# Reading a mixed surface: designing a binder for a plant ASCH domain

How does a small protein hold a surface that is greasy in one place and charged in the next? The target here is an ASCH domain-containing protein from vascular plants, and the site presents exactly that problem. Aromatic and aliphatic side chains lie among acidic ones, with a few basic residues nearby. A binder must bury apolar groups without stranding a charge, and place each polar group where it finds a partner.

Structures and outcomes alike are computed, not measured, so experiments could show different binding from what is predicted here.

Target sequence: MADKKEVCLTMHQPWASLLVHGIKRIEGRSWSSSVRGRLWIHAAAKVPEPETIRELERFYTEVYAAQGIKDIKFPEFYPTSVLLGEKRKGCVNVVDCVKLEELVSREELPQSIRMEALSECCWLCEEPQKLVIPFQMRGWQGVYNLEKKIASAAVGGLKAVQGPGPVKFSGLGVSSKSPGKAIKNT

Starting binder sequence: MIKFEDFLSIFDDDEMKKNFKNYLKEYEEELKKSKGSGGSKEKQLIIIRIFAKVLPKKKAQDDDDKQ

Modelled complex:
Amino acid sequence: MADKKEVCLTMHQPWASLLVHGIKRIEGRSWSSSVRGRLWIHAAAKVPEPETIRELERFYTEVYAAQGIKDIKFPEFYPTSVLLGEKRKGCVNVVDCVKLEELVSREELPQSIRMEALSECCWLCEEPQKLVIPFQMRGWQGVYNLEKKIASAAVGGLKAVQGPGPVKFSGLGVSSKSPGKAIKNT
Amino acid sequence: MIKFEDFLSIFDDDEMKKNFKNYLKEYEEELKKSKGSGGSKEKQLIIIRIFAKVLPKKKAQDDDDKQ
Repeated sequence: MADKKEVCLTMHQPWASLLVHGIKRIEGRSWSSSVRGRLWIHAAAKVPEPETIRELERFYTEVYAAQGIKDIKFPEFYPTSVLLGEKRKGCVNVVDCVKLEELVSREELPQSIRMEALSECCWLCEEPQKLVIPFQMRGWQGVYNLEKKIASAAVGGLKAVQGPGPVKFSGLGVSSKSPGKAIKNT
Repeated sequence: MIKFEDFLSIFDDDEMKKNFKNYLKEYEEELKKSKGSGGSKEKQLIIIRIFAKVLPKKKAQDDDDKQ
């Protein structure tokens, strides 16, 4: 019953791997998206500078320290491939897209979550999964459709990932998706 | 366009807010130069770098230091 559209986002490393490993829980963009549900993550071919990796790993160390979690494990490497465009893919479940101020102004939210609100539009991501089966694939700009053959094969290769601090945004009251206000007129 | 003042709400501590503002001034030119909209991740890196300086944990630590 996979009649849902399978969409993909290409992200630079180290952000891509951090997201599919569940270390990064919010993806920041300058625009909102209507994407909800499974979002496939393709790692761009650009090789991240070692300094960028160090800065992000340090940042997430502080994010988790703010919630009392120490000694988090980062990915062993951040795969990229310019020639094939294929990266280790994974997916996350996008549960909502909210504005930065909706996160940072809410005192009841953990500081660690608010620290991840780094762009105007915050895509709230849960249930990271990573792919154990490599797929050769190019990346594209924006959110794009995966071919159904690729998506079907990739789903069979997913493995759940438990990040160091799993979050259910609905349990925090952040998912401000207008609760199905099927107002009678619709 | 990220409004950098929005990040101040993350901190409960007035000292951290003051330090964050001071570091924003240090990176002011880099933030202005990233006017290309493709620089969104570059702006995030600058903010992340400022967080690393403001938060109470030591940034320049050696692992063998505790040892």

On the target, Trp15, Leu56, Phe59, Met115 and Leu118 supply much of the apolar surface, while Glu27, Glu55 and Glu62 supply negative charge. The binder is a 67-residue minibinder that meets them mainly with its first and third helices. Each mutant below is compared with the template, the best design so far.

## 1. I10S and F11W

Do I10S, at the end of the binder's helix 1, and F11W, in the loop just after it, raise, lower or preserve binding to the target? They are predicted to lower it, by a large margin, so the template stays. In the template, Ile10 packs against the target's Val104, Arg114 and Met115, while Phe11 only grazes Gln111. The mutant has no reliably placed interface. Serine is smaller and more polar than isoleucine, which probably costs apolar packing, but the substitutions are not separated.

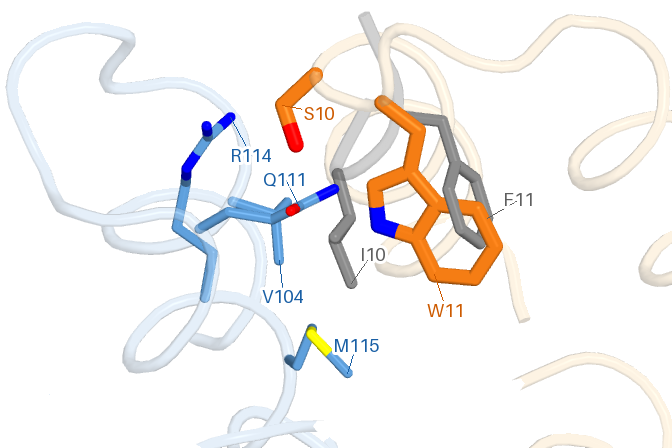
I10S and F11W laid onto the earlier design's pose, near the target's Val104, Gln111, Arg114 and Met115; old side chains are gray, new ones orange and target residues blue. Throughout, dashed lines are the polar contacts of just the one model drawn; only those that persist from model to model count as bonds in the text.

## 2. I48L and F51Y

Is it true that I48L and F51Y, both on the binder's helix 3, would leave binding unaffected? Yes, the prediction is essentially unchanged, and the template is kept. Leu48 covers the same target residues as Ile48 did: Leu56, Phe59 and Leu118. Tyr51 keeps the contact with Phe59 and adds Met115. Elsewhere, the binder's Gln44 gains a hydrogen bond to Trp15, while its Phe7 loses Leu118. Leucine and isoleucine are similar in size and both apolar, which likely explains the easy exchange at 48.

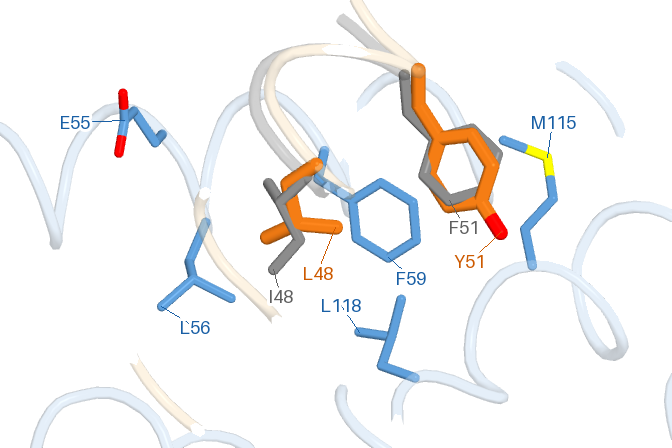
I48L and F51Y beside the target's Glu55, Leu56, Phe59, Met115 and Leu118.

## 3. Q44H and K57T

Is it correct to say that a mutant with Q44H and K57T, both on helix 3, outperforms the template? Incorrect; it is predicted to fall far behind, and the template remains. Gln44 hydrogen-bonds to the target's Gly28 backbone and to Ser119, and also packs on Leu118. Lys57 merely comes near Glu62. With both replaced, the model cannot settle on an interface. Histidine has a different shape and polar pattern from glutamine, so it may not satisfy the same partners, though K57T could share the blame.

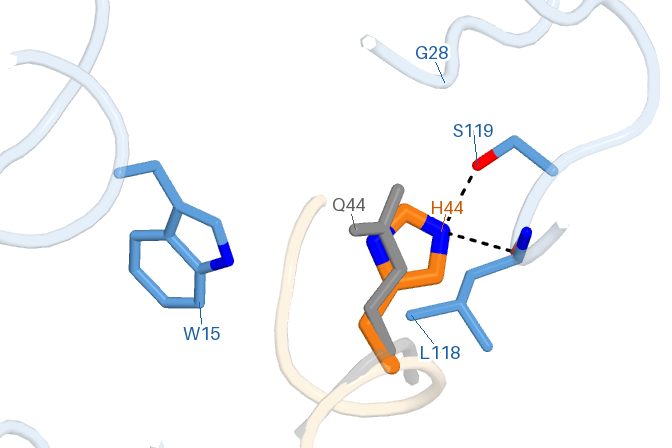
Q44H near the target's Trp15, Gly28, Leu118 and Ser119.

## 4. I2F and S40Q

Do I2F, in the binder's first loop, and S40Q, at the start of helix 3, raise, lower or preserve binding? The prediction is that they preserve it, so the template does not change. Phe2 still rests on the target's Ser119 and Glu120, as Ile2 did, although the hydrogen bond from residue 2's backbone to Glu120 is no longer seen. Gln40 reaches further than Ser40: it packs on the target's Ser30 and hydrogen-bonds to Ser119. The extra contacts bring no predicted gain.

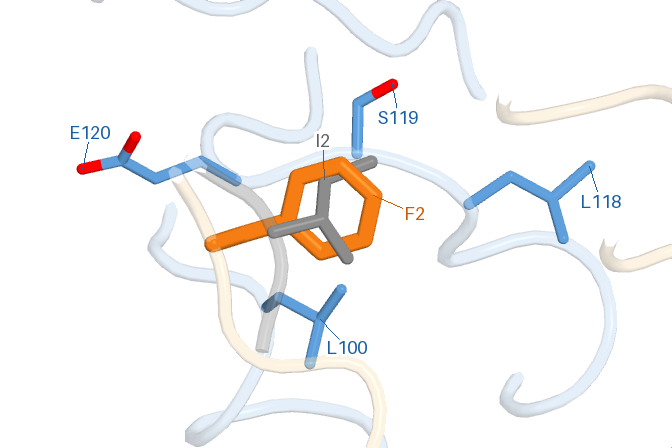
I2F near the target's Leu100, Leu118, Ser119 and Glu120.

## 5. I48E and L55V

Is it true that I48E and L55V, on helix 3, would leave binding unaffected? No, binding is predicted to drop sharply, and the template stands. Ile48 sits against the target's Leu56, Phe59 and Leu118, and Leu55 against Met115. The mutant yields no dependable interface to compare. A negative charge is a poor match for that apolar cluster, which probably hurts, but L55V also trims a contact residue and its share is unknown.

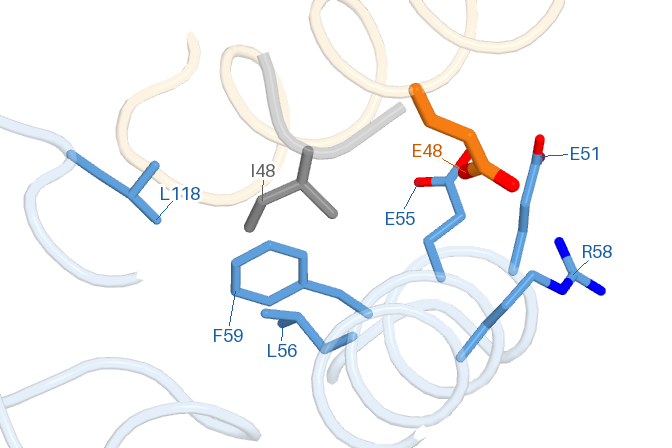
I48E laid onto the earlier design's pose, near the target's Glu51, Glu55, Leu56, Arg58, Phe59 and Leu118.

## 6. D12N and R49I

Is it correct to say that D12N, in the loop after helix 1, and R49I, on helix 3, make a mutant that outperforms the template? Incorrect; it is predicted to do far worse, and it is set aside. Arg49 forms a salt bridge with the target's Glu55 and packs on it, whereas Asp12 has no steady target contact. The model finds no trustworthy placement for the mutant. Isoleucine cannot pair with an acid, so losing that charge match is a likely contributor, with D12N's part unresolved.

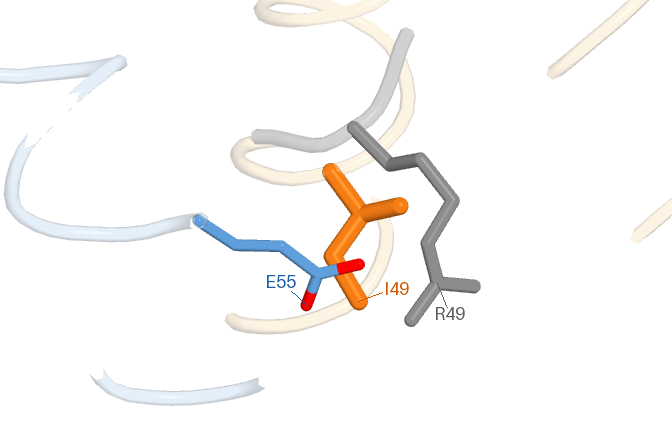
R49I laid onto the earlier design's pose, near the target's Glu55.

## 7. K41R and P56A

Do K41R and P56A, both on helix 3, raise, lower or preserve binding? They are predicted to raise it, by a large margin, and this mutant becomes the new template. Arg41 does much what Lys41 did: it packs on the target's Trp15 and forms a salt bridge with Glu27, with the basic Lys24 and now Arg29 nearby. Residue 56 has no steady target contact before or after. Elsewhere, the binder's Phe11 and Phe51 gain Met115 and Leu55 gains Val63, while Phe7 loses Leu118. These contacts do not show which substitution matters, or fully account for so large a gain.

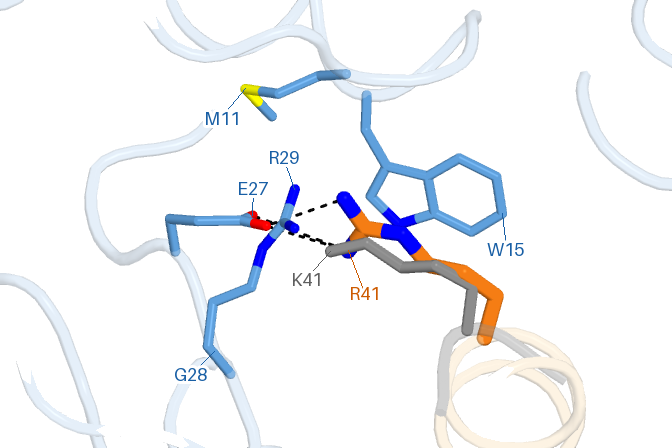
K41R near the target's Met11, Trp15, Glu27, Gly28 and Arg29.

## 8. S9T and Y27S

Is it true that S9T, on helix 1, and Y27S, on helix 2, would leave binding unaffected? Yes, it is predicted to stay essentially the same, and the template is retained. The side chain of Ser9 hydrogen-bonds to the target's Val104 backbone, and its own backbone bonds to Arg114. Thr9 keeps both interactions, plausibly because it also carries a hydroxyl. Position 27 has no steady target contact with either residue.

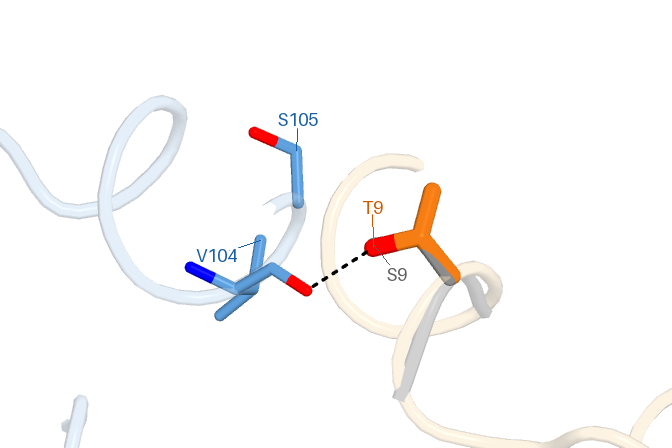
S9T near the target's Val104 and Ser105.

## 9. F7Y and K59R

Is it correct to say that F7Y, on helix 1, and K59R, on helix 3, give a mutant that outperforms the template? Correct; it is predicted to be better, and it takes over as the template. Tyr7 keeps Phe7's packing on the target's Leu100, adds Val104, and hydrogen-bonds to the backbone of Ala117. Arg59 forms a salt bridge with Glu62, where Lys59 had no steady contact. Each change adds a polar partner, which may underlie the gain, but their separate contributions are unknown.

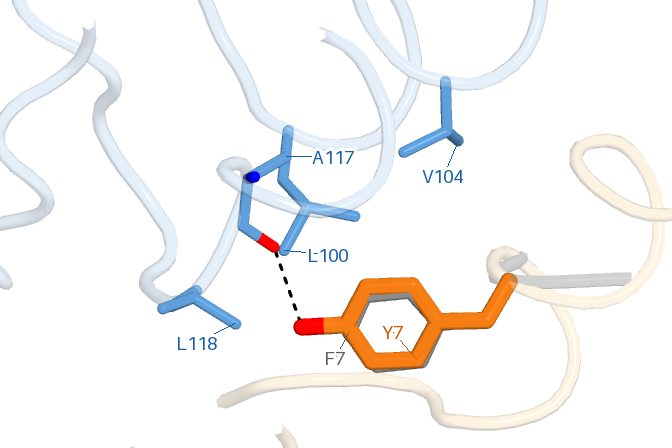
F7Y near the target's Leu100, Val104, Ala117 and Leu118.

## 10. Q44M and A56N

Do Q44M and A56N, both on helix 3, raise, lower or preserve binding? They are predicted to lower it greatly, so the template holds. The binder shifts to a different pose. Met44 gives up Gln44's hydrogen bonds to the target's Gly28 backbone and Ser119, and comes only loosely near Arg58. Asn56 now bonds to Gly28's backbone and Ser119 instead. Methionine's side chain lacks glutamine's amide, a probable reason the original arrangement is lost, although A56N may contribute.

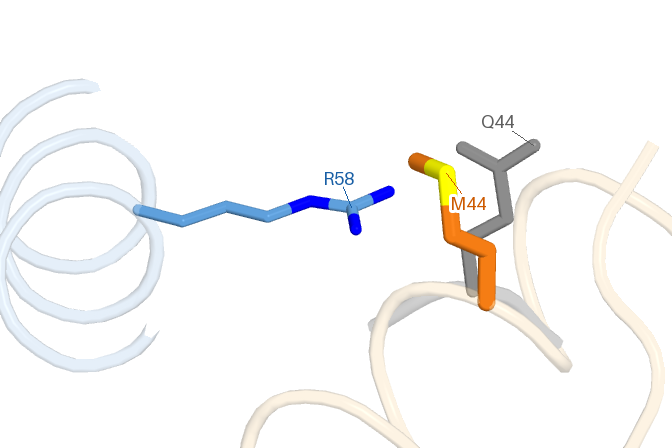
Q44M near the target's Arg58, with the old binder laid onto the new pose.

## 11. I48R and R59H

Is it true that I48R and R59H, on helix 3, would leave binding unaffected? No, binding is predicted to drop by a wide margin, and the template persists. The pose changes again. Arg48 leaves the apolar cluster of Leu56, Phe59 and Leu118, pairing with the target's Glu55 while lying against the like-charged Arg58. His59 trades the salt bridge with Glu62 for contacts with Met11, Trp15 and Glu27, including a hydrogen bond to Glu27. A charged side chain probably suits the apolar site at 48 poorly, even with an acid in reach.

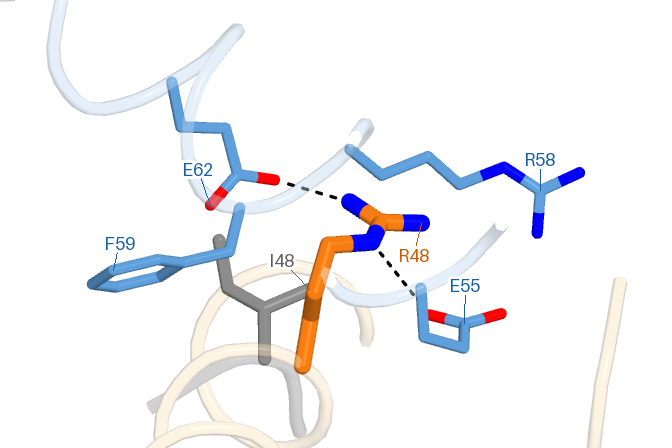
I48R near the target's Glu55, Arg58, Phe59 and Glu62, with the old binder laid onto the new pose.

## 12. M1H and L55K

Is it correct to say that M1H, at the binder's first residue, and L55K, on helix 3, produce a mutant that outperforms the template? Incorrect; it is predicted to be worse, and the template is unchanged. Leu55 packs on the target's Glu62, Val63 and Met115, but Lys55 only skims Glu62 and Gln111. Residue 1 loses its backbone hydrogen bond to Glu120. Other binder contacts shift in both directions. Swapping an apolar side chain for a charged one likely weakens the packing at 55, though M1H is not ruled out as a cause.

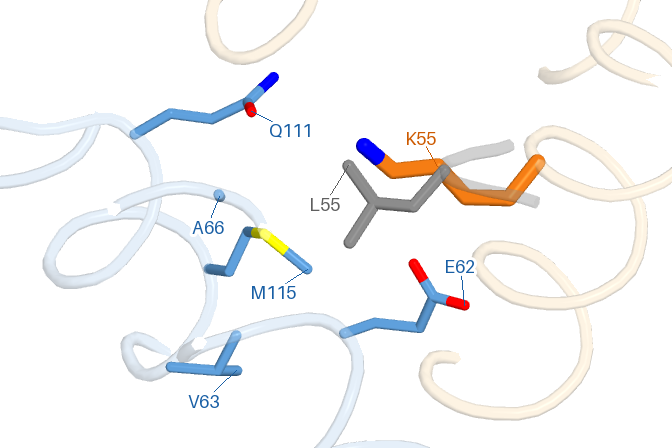
L55K near the target's Glu62, Val63, Ala66, Gln111 and Met115.

## 13. A56N and R59K

Do A56N and R59K, on helix 3, raise, lower or preserve binding? They are predicted to lower it, and the template stays in place. Asn56, like Ala56, only approaches the target's Glu62. Lys59 is still positive but loses Arg59's salt bridge with Glu62, and the binder's Leu45 no longer packs on Leu56. The missing salt bridge is a plausible cause, yet A56N is present too.

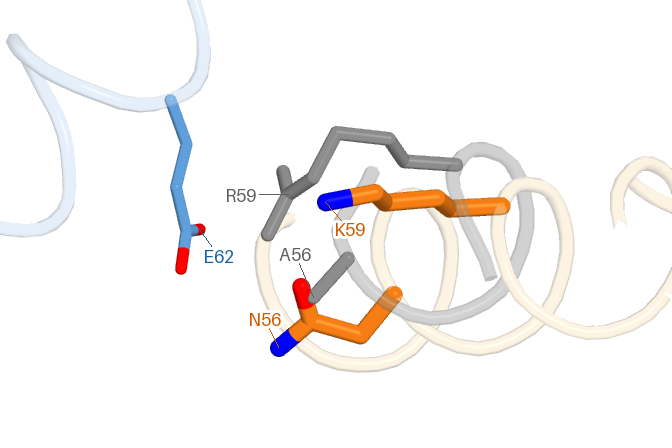
A56N and R59K near the target's Glu62.

## 14. R41Y and I48L

Is it true that R41Y and I48L, on helix 3, would leave binding unaffected? Yes, the predicted binding is about the same, and the template carries on. Tyr41 gives up the salt bridge with the target's Glu27 but hydrogen-bonds to Glu27 and Arg29, and packs on His12, Trp15 and Glu27. Leu48 keeps Ile48's contacts and adds Trp15. The binder's Gln44 loses its bond to Ser119 while packing on Trp15. Tyrosine is both aromatic and polar, which may let it replace arginine here.

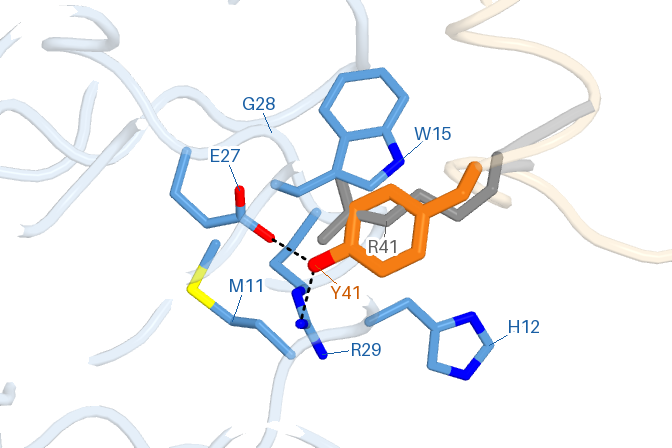
R41Y near the target's Met11, His12, Trp15, Glu27, Gly28 and Arg29.

## 15. R41E and I47A

Is it correct to say that R41E and I47A, on helix 3, yield a mutant that outperforms the template? Incorrect; it is predicted to be far worse, and the template survives. The binder adopts another pose in which neither Glu41 nor Ala47 has a steady target contact. Arg41's salt bridge with Glu27 and Ile47's packing on Leu118 both disappear. Glutamate would bring negative charge toward the target's Glu27, a likely penalty, but I47A also removes apolar bulk.

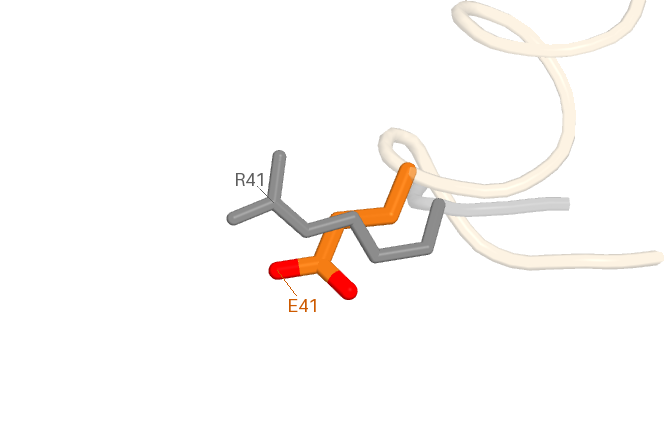
R41E with the old binder laid onto the new pose, where no target residue is close enough to be drawn.

## 16. D12E and L45T

Do D12E, in the loop after helix 1, and L45T, on helix 3, raise, lower or preserve binding? They are predicted to lower it by a large margin, so the template is not replaced. The pose differs once more. Leu45 packs on the target's Trp15, Thr52 and Leu56; Thr45 instead contacts and hydrogen-bonds to Glu62. Glu12 ends up near the like-charged Glu49. Threonine is smaller and more polar than leucine, so reduced apolar packing is a reasonable suspect, with D12E's effect not isolated.

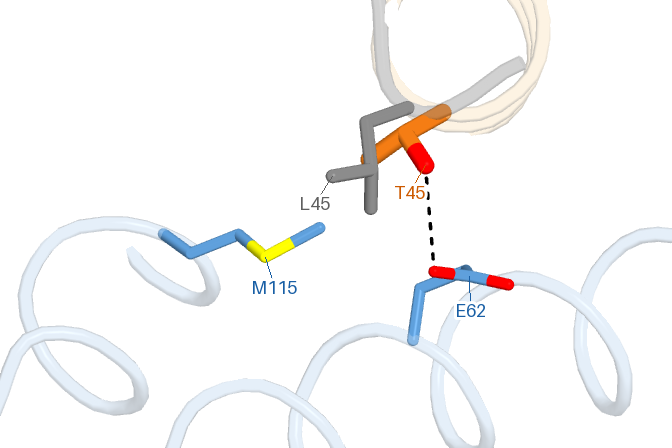
L45T near the target's Glu62 and Met115, with the old binder laid onto the new pose.

## The best design and what this target wants

The best design is the template that emerged from F7Y and K59R, built on K41R and P56A. It is predicted to bind far better than the starting binder.

Final binder sequence: MIKFEDYLSIFDDDEMKKNFKNYLKEYEEELKKSKGSGGSREKQLIIIRIFAKVLAKKRAQDDDDKQ

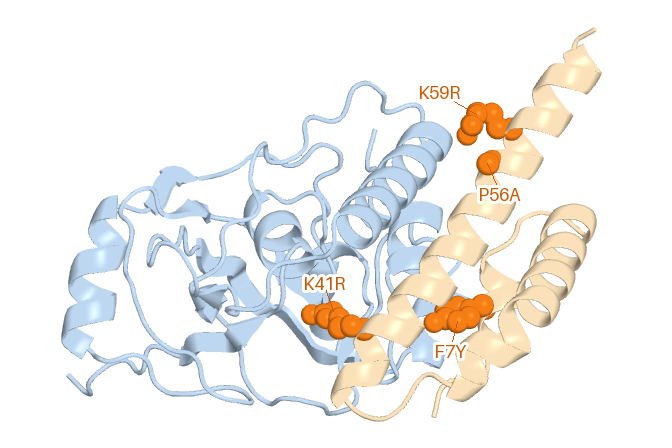
The whole final complex, with the target pale blue, the binder pale orange, and side chains that differ from the start shown as orange spheres.

The predictions favor an apolar core on helix 3. Position 48 wants isoleucine or leucine against Leu56, Phe59 and Leu118; both mutants that place a charge there fare far worse. Leucine at 45 and 55 and isoleucine at 47 also look worth keeping, as does Ile10 on helix 1, though each was tested only alongside another substitution. Position 51 accepts phenylalanine or tyrosine.

Around that core, polar groups need matching partners. Gln44 appears valuable for reaching Gly28 and Ser119, since neither histidine nor methionine is tolerated in the mutants tried. Arginine suits 49 and 59, facing Glu55 and Glu62. Position 41 works with arginine or tyrosine near Glu27, while glutamate looks risky. Tyrosine at 7 and a hydroxyl at 9 fit helix 1's surroundings.

What the predictions disfavor is charge in the apolar cluster, lost packing beside it, and acids facing acids. Because substitutions came in pairs, most of these lessons are well-supported suspicions, not isolated effects.